# Reading substitutions in a minibinder against a DUF4913 protein

The binder covers a helical surface on a DUF4913 domain-containing protein from Micrococcales, where nonpolar patches lie among many acidic side chains and a few arginines.

Target sequence: MTGRGGMLPDEFAPGPVNWNELGPGQAAEQWCTLDAWVTWLRRAYGISTLEIPPFWHRHDELVWELSALHQHWLACYGDGASLSAPLQWHRDFREARQRLREWVSACGTAATSDRPTLVPTWPGDQNDGVDAGPDRILTDRDEDFRATVNADVAYRDAVLAATVTTLDEDGA

Starting binder sequence: MKKYHAFILADYAELITLNAFDVLKKILGNRGLDSPEIKQEIKQGRDEAAAFFKELKEAIEKSDN

Modelled complex:
Amino acid sequence: MTGRGGMLPDEFAPGPVNWNELGPGQAAEQWCTLDAWVTWLRRAYGISTLEIPPFWHRHDELVWELSALHQHWLACYGDGASLSAPLQWHRDFREARQRLREWVSACGTAATSDRPTLVPTWPGDQNDGVDAGPDRILTDRDEDFRATVNADVAYRDAVLAATVTTLDEDGA
Amino acid sequence: MKKYHAFILADYAELITLNAFDVLKKILGNRGLDSPEIKQEIKQGRDEAAAFFKELKEAIEKSDN
């Protein structure tokens, strides 16, 4: 597809989201649409914080799981979906809830506190002193979400800027 | 749309706009194309963009969402 400039993004269309490949604008939109959907989902199904904690956005394993469930939901309820697709989504949703409970238990995030993700180090890793820090008592989820997304978007923008500079120097 | 989602989008628009001015200044400086008049035009544009985003965020804060 050439000439994508100026066209409204189709990031809402069903399809796998590879968060490692998103540009900064795509990430900003994906974060907001995912958060809106997760907020609806947890209320619609009465999901406890043992499965979807308020600070899920701080934990990649939860983000990737919920993002995949969201895209699957969009496909199963989208135009052209078979009549049985919502039943399939509910079967997969039940299994996703079991995995979410396991992830939440492993990472230790809870309703009012968040344990930063501890990334195990391997011999030779560049950061031997990974300091996850103490558990944090967090009270303003909306502000925390905004700050987390802004940091992620800024990082992606910096990576994009570095890539453009490299291409310019190569005469691309 | 929730207010904090609107803030996220405004924050992103501000980030790319201000960074674009900073990149432009750096490129022109590196190429010797940054006369005093050009430096002033870039600074003025950046300041006007920053002021616009400040007003935009104030509007988001005052909305009924």
């Amino acid at each position: 597809m050439t000439g994508r400039g100026g066209m409204l993004p189709d990031e809402f269309a069903p399809g796998p989201v590879n968060w490692n490949e998103l540009g900064p604008g795509q990430a900003a939109e994906q974060w907001c649409t995912l958060d809106a959907w997760v907020t609806w989902l947890r209320r619609a199904y009465g999901i406890s914080t043992l499965e979807i904690p308020p600070f899920w956005h701080r934990h990649d394993e939860l983000v990737w799981e919920l993002s995949a469930l969201h895209q699957h939901w969009l496909a199963c309820y989208g135009d052209g979906a078979s009549l049985s697709a919502p039943l399939q989504w509910h079967r997969d949703f039940r299994e996703a809830r079991q995995r979410l409970r396991e992830w939440v238990s492993a990472c230790g995030t809870a309703a009012t506190s968040d344990r930063p993700t501890l990334v195990p180090t391997w011999p030779g890793d560049q950061n031997d002193g990974v300091d996850a820090g103490p558990d944090r008592i967090l009270t303003d989820r909306d502000e925390d979400f905004r700050a987390t997304v802004n940091a992620d978007v800024a990082y992606r923008d910096a990576v994009l800027a570095a890539t453009v500079t490299t291409l310019d120097e190569d005469g691309a | 749309m929730k207010k904090y989602h609107a803030f996220i989008l405004a924050d992103y628009a501000e980030l790319i706009t201000l960074n674009a001015f900073d990149v432009l200044k750096k490129i022109l400086g590196n190429r010797g194309l940054d006369s005093p008049e050009i430096k002033q035009e870039i600074k003025q544009g950046r300041d006007e963009a920053a002021a616009f985003f400040k007003e935009l965020k104030e509007a988001i804060e005052k909305s009924d969402n």

The 65-residue minibinder meets this surface mainly through its first helix. Each design is compared with the parent sequence, meaning the best one so far. Every structure and binding effect here is computed rather than measured.

## p.Phe7Glu/p.Tyr12Met/p.Lys57Ile

What follows from replacing two aromatic residues and a lysine? Predicted affinity rises, and this becomes the parent sequence. Glu7 lies against target Arg146, as phenylalanine did, and adds a salt bridge. Met12 gives up tyrosine's hydrogen bond to the target Gly25 backbone but reaches Ala28. On the second helix, Ile57 removes a positive charge near Arg146. Binder Ile16, Val23 and Lys26 also gain contacts, and no single substitution can take the credit.

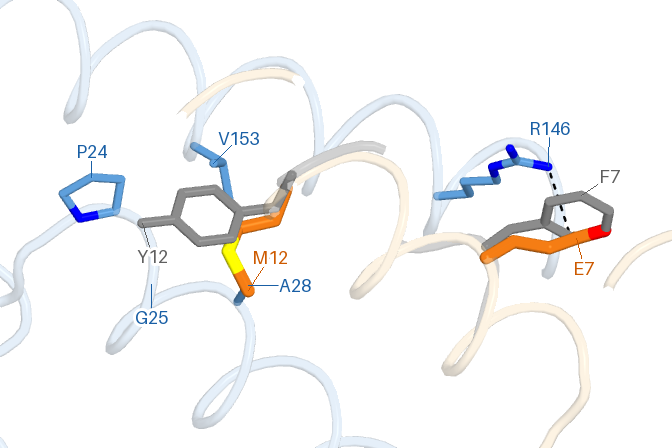
p.Tyr12Met and p.Phe7Glu, with old side chains gray, new ones orange, and target residues including Gly25, Ala28 and Arg146 blue. Throughout, dashed lines are the polar contacts of just the one model drawn; only those that persist from model to model count as bonds in the text.

## p.Ile16His

Can histidine stand in for isoleucine at position 16? Predicted affinity falls. His16 trades contact with target Pro24 for a hydrogen bond to Asp157, apparently a poor exchange for nonpolar packing.

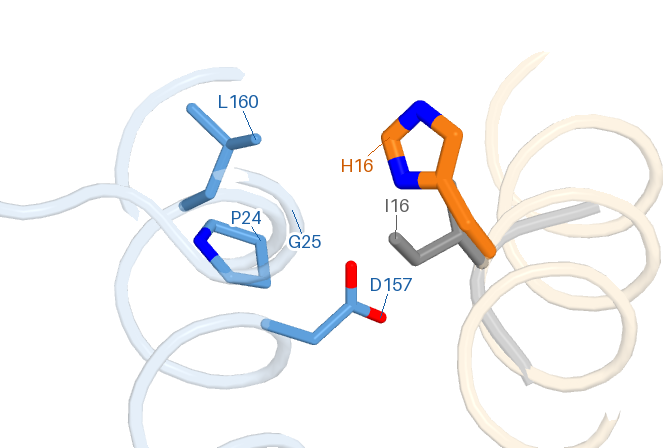
p.Ile16His beside target Pro24, Gly25, Asp157 and Leu160.

## p.Ile16Glu

How does an acid fare here? The result is a fall in predicted affinity. Glu16 leaves target Pro24 and hydrogen-bonds to the Gly25 backbone, but its charge sits near Asp157, which probably repels it. A new contact between binder Met1 and target Cys32 does not compensate.

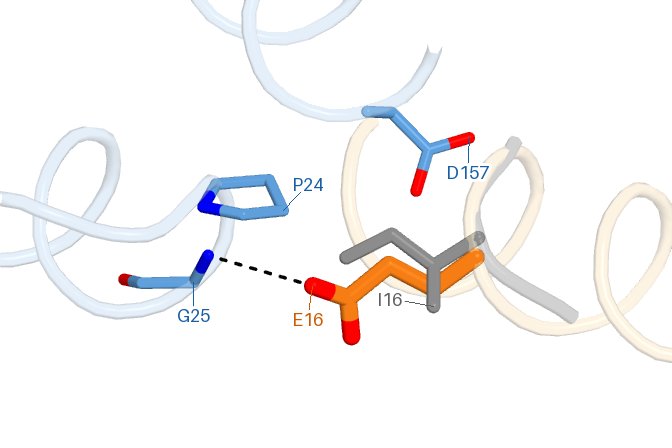
p.Ile16Glu with target Pro24, Gly25 and Asp157.

## p.Glu7Lys/p.Leu9Gln/p.Met12Ile

What if a charge reversal accompanies two nearby substitutions? Predicted affinity falls steeply, and the binder cannot be placed reliably. Lys7 may repel target Arg146, while Gln9 puts a polar group where leucine met target Ala28 and Cys32. Their effects cannot be separated from that of Ile12.

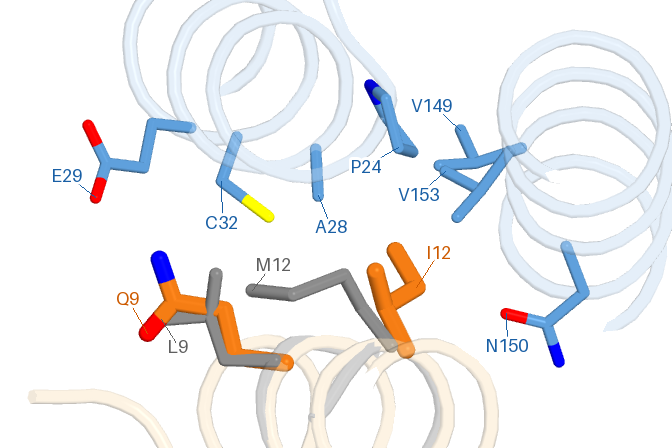
p.Met12Ile and p.Leu9Gln overlaid on the parent's pose, near target Ala28, Cys32 and Val153.

## p.Tyr4Thr

Does threonine serve in place of tyrosine near the helix's start? Predicted affinity falls sharply, leaving the bound arrangement uncertain. Tyr4 rests against target Asp35, Asp142 and Phe145 and hydrogen-bonds to Asp35 and Arg141. Threonine keeps a hydroxyl but probably lacks the reach for either job.

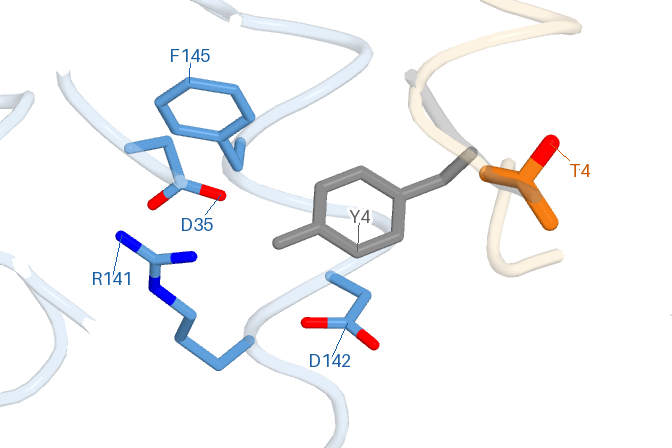
p.Tyr4Thr overlaid on the parent's pose, among target Asp35, Arg141, Asp142 and Phe145.

## p.Ile16Lys

What does a positive charge do at position 16? There is a large fall in predicted affinity, and no dependable model of the complex. Although target Asp157 is nearby, lysine seems unable to replace isoleucine's nonpolar fit against Pro24.

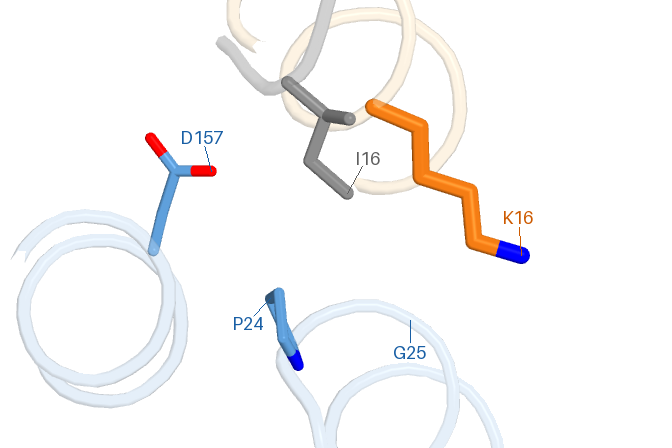
p.Ile16Lys near target Pro24, Gly25 and Asp157.

## p.His5Gln

Are histidine and glutamine interchangeable at position 5? Predicted affinity falls a long way, and the binder's placement becomes doubtful. His5 fits against target Cys32, Asp35 and Ala36 and hydrogen-bonds to Asp35. A flexible amide may not reproduce the flat ring's packing.

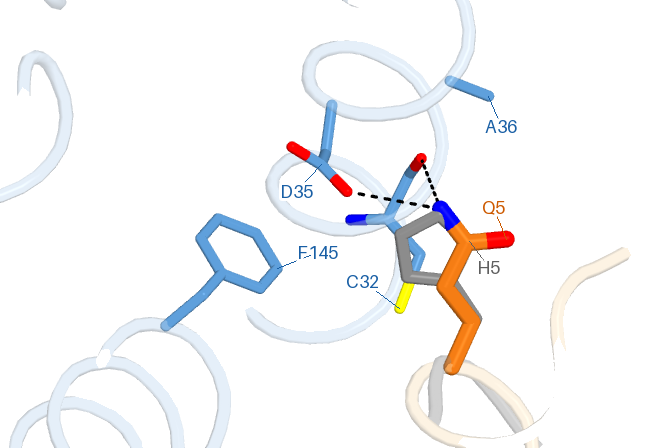
p.His5Gln with target Cys32, Asp35, Ala36 and Phe145.

## p.Arg31Ser

What happens when serine replaces arginine at the helix's far end? Predicted affinity falls. Arg31 forms a salt bridge with target Asp168, which the short, neutral serine only grazes, so the lost charge pair is the likely cause.

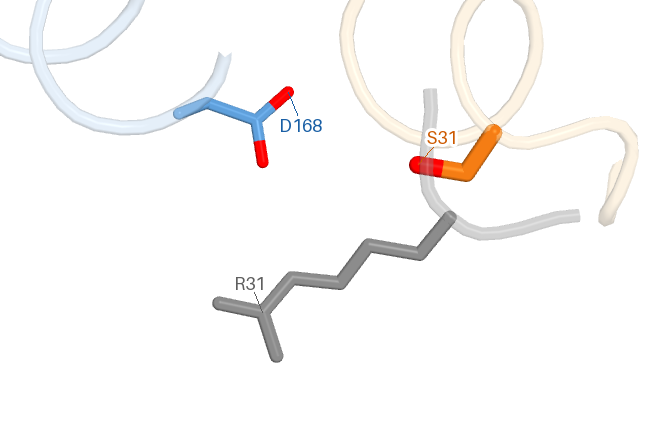
p.Arg31Ser beside target Asp168.

## p.Asn30Met

How does methionine suit the preceding position? It brings a fall in predicted affinity. Asn30 only brushes target Asp168 and Glu169, whereas Met30 settles against Glu169. Nonpolar contact may be worth little on such an acidic patch.

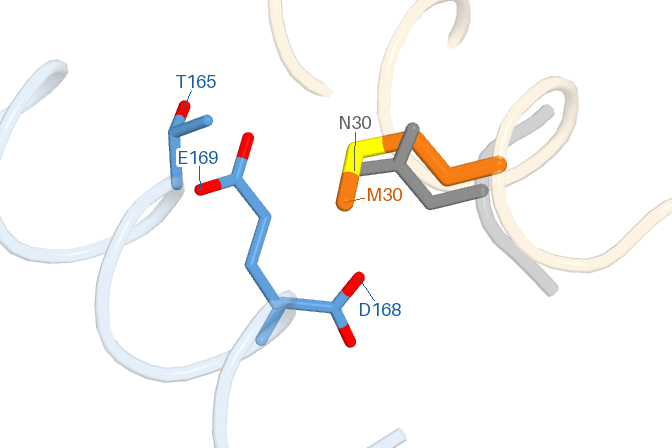
p.Asn30Met near target Thr165, Asp168 and Glu169.

## p.Met12Glu

What if position 12 carries a negative charge? Predicted affinity falls heavily, with no trustworthy pose. Met12 touches target Gly25, Ala28 and Val153, a largely nonpolar patch that probably cannot repay a carboxylate for the water it must shed.

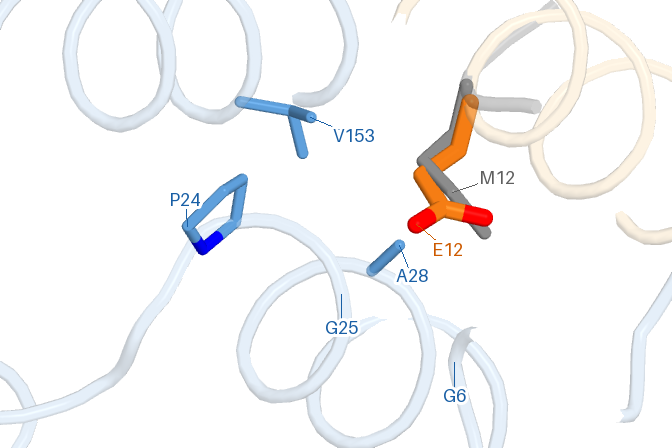
p.Met12Glu with target Pro24, Gly25, Ala28 and Val153.

## p.Met12Ala

And if the same side chain shrinks to a methyl group? Predicted affinity rises, and Ala12 joins the parent sequence. Methionine's packing gives way to faint contact with target Ala28 and Val153, so contacts alone do not explain the gain. Alanine may relieve crowding or steady the helix.

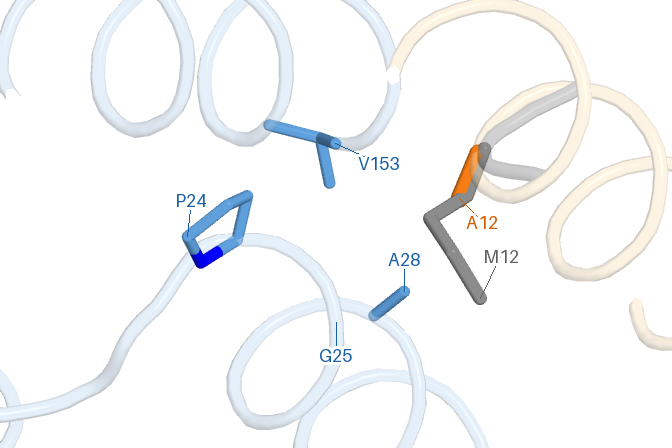
p.Met12Ala beside target Pro24, Gly25, Ala28 and Val153.

## p.Leu9Val

Does shortening leucine to valine matter at position 9? Predicted affinity is essentially unchanged, and the parent sequence keeps Leu9. Leucine leans on target Ala28 and Cys32, while valine scarcely reaches Cys32, and binder Asn19 loses its packing against target Asp157. These contacts appear to contribute little.

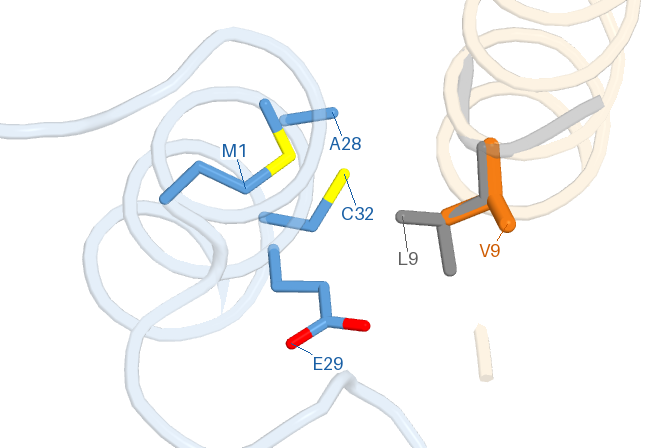
p.Leu9Val near target Ala28, Glu29 and Cys32.

## p.Leu15Asn

Can a polar residue of similar size replace leucine mid-helix? Predicted affinity falls markedly. Leu15 packs against target Ala154 and Asp157, whereas Asn15 offers only a hydrogen bond to Asp157. As at position 16, nonpolar packing seems to be worth more.

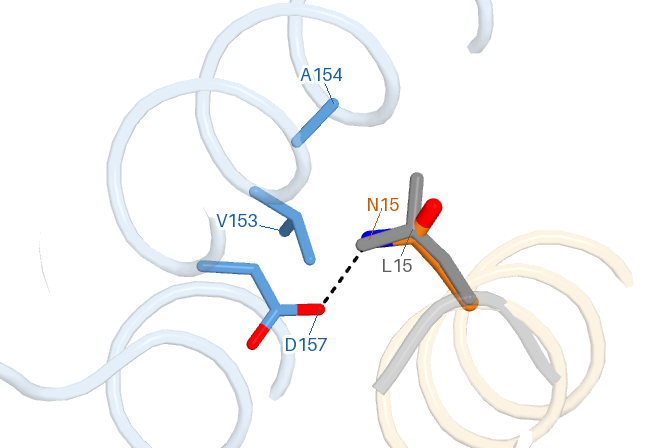
p.Leu15Asn with target Val153, Ala154 and Asp157.

## p.His5Gln with Ala12 present

How does Gln5 behave in the current parent sequence? Predicted affinity again falls sharply. This time the model shows glutamine keeping the hydrogen bond to target Asp35 and contact with Cys32, but losing histidine's packing against Asp35 and Ala36. That suggests the ring's shape matters.

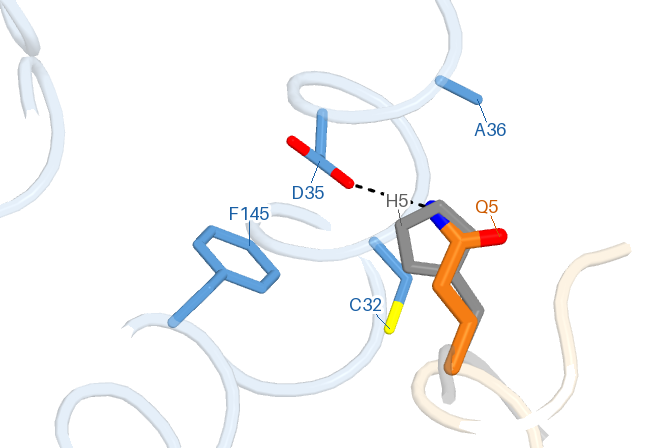
p.His5Gln among target Cys32, Asp35, Ala36 and Phe145.

## p.His5Ile/p.Lys26Asn/p.Ile27Lys

What comes of altering both ends of the helix? Predicted affinity falls steeply, and no convincing complex emerges. The design removes the His5 ring, along with the side chains at 26 and 27 that meet target Thr165 and Asp168. Losing histidine is a plausible cause, though it is not isolated here.

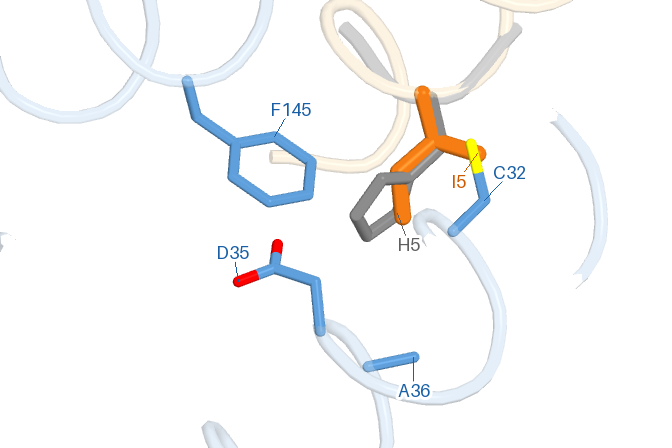
p.His5Ile overlaid on the parent's pose, beside target Cys32, Asp35 and Ala36.

## p.Ile8Val/p.Val23Leu/p.Arg31Glu

How do two conservative substitutions combine with a charge reversal? The fall in predicted affinity is large, and the pose is uncertain. Val8 may underfill isoleucine's place among target Cys32, Phe145, Arg146 and Val149. Leu23 may crowd target Ala161, and Glu31 may repel target Asp168. Any of these could contribute.

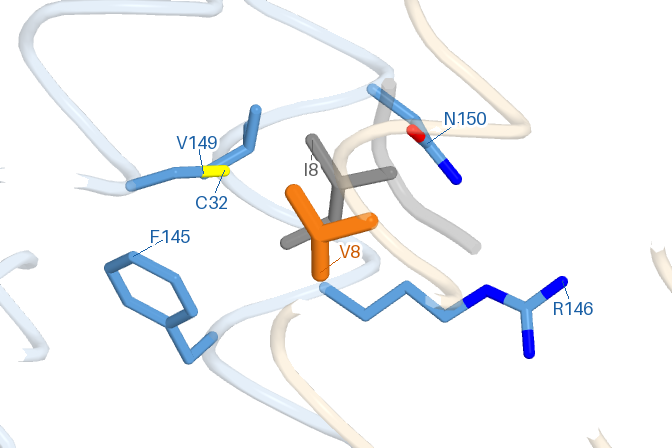
p.Ile8Val among target Cys32, Phe145, Arg146 and Val149.

## p.Leu9Pro

What does proline do at position 9? Predicted affinity falls greatly, with no reliable placement. Since valine is tolerated despite reduced contact with target Ala28 and Cys32, the likelier problem is the backbone: proline lacks the amide hydrogen that helical hydrogen bonding needs.

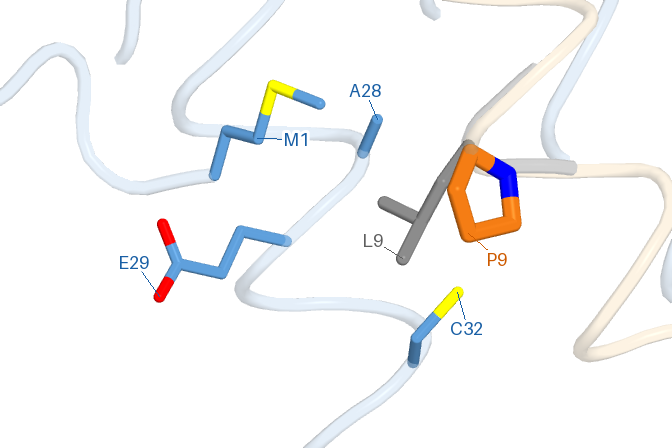
p.Leu9Pro overlaid on the parent's pose, near target Ala28, Glu29 and Cys32.

## p.Asn19His/p.Lys26Thr/p.Ile27His

How do two histidines and a threonine suit the helix's later turns? Predicted affinity falls far below that of the parent sequence, and the binding geometry is unresolved. Asn19's hydrogen bond to target Asp157 is put at risk, as is the packing of binder residues 26 and 27 against target Thr165 and Asp168. Each substitution's share is unknown.

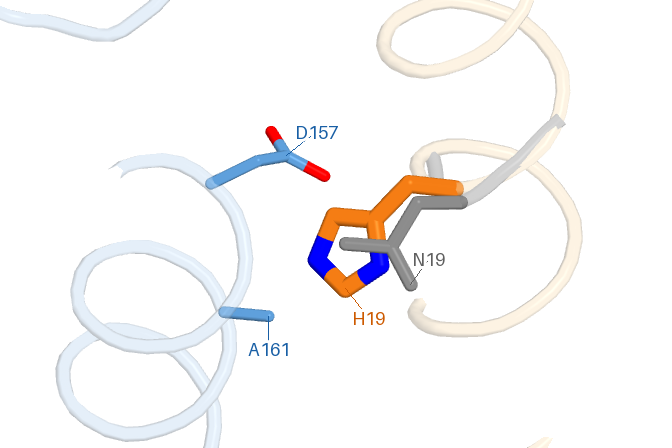
p.Asn19His overlaid on the parent's pose, with target Asp157 and Ala161.

## p.Glu7Leu

What happens when leucine replaces glutamate at position 7? Predicted affinity rises, and Leu7 is kept. It stays against target Arg146 without the salt bridge. Leucine may suit arginine's hydrocarbon stem, while binder Asp11 still pairs with the charged tip.

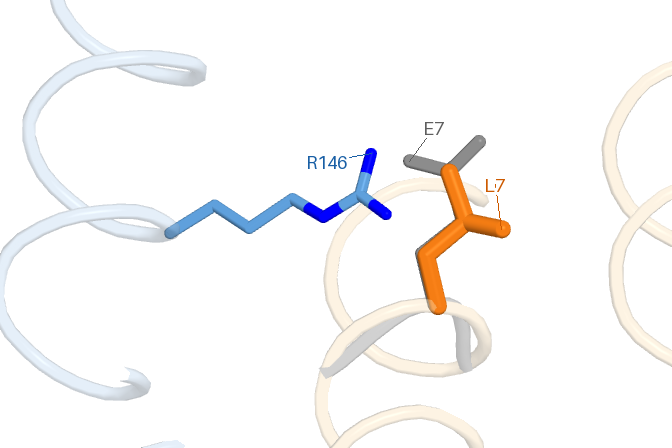
p.Glu7Leu beside target Arg146.

## What this target wants from a binder

The best design overall carries p.Phe7Leu/p.Tyr12Ala/p.Lys57Ile. Its predicted affinity is far above that of the starting binder, and its interface is modelled with confidence.

Final binder sequence: MKKYHALILADAAELITLNAFDVLKKILGNRGLDSPEIKQEIKQGRDEAAAFFKELIEAIEKSDN

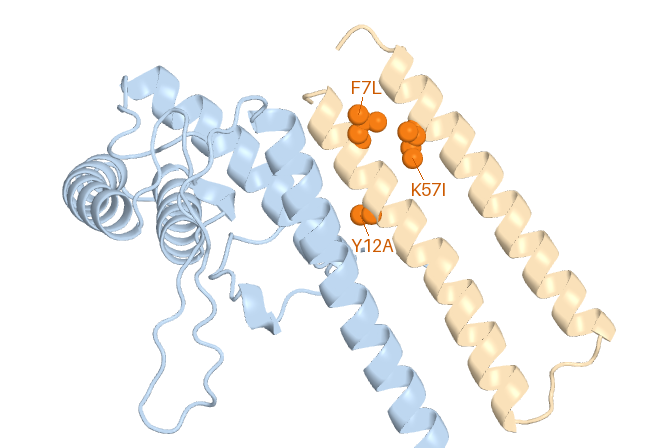
The final complex, with the target pale blue, the binder pale orange, and side chains that differ from the start as orange spheres.

The predictions favor an unbroken helix anchored by two rings, binder Tyr4 and His5, which combine packing with hydrogen bonds around target Asp35. They favor nonpolar side chains at binder positions 7, 15 and 16, facing target Arg146, Ala154 and Pro24 respectively, and probably at position 8. Position 12 does best with a small alanine, while position 9 accepts leucine or valine.

Among charged residues, the models favor binder Arg31 opposite target Asp168. Binder Asp11 and Asn19 keep polar links to target Arg146 and Asp157, and a neutral residue 57 avoids like charge near Arg146, though none of these three is tested alone.

The predictions disfavor proline at position 9, charge at 12 or 16, methionine at 30, and giving up nonpolar packing at 15 or 16 for a new hydrogen bond.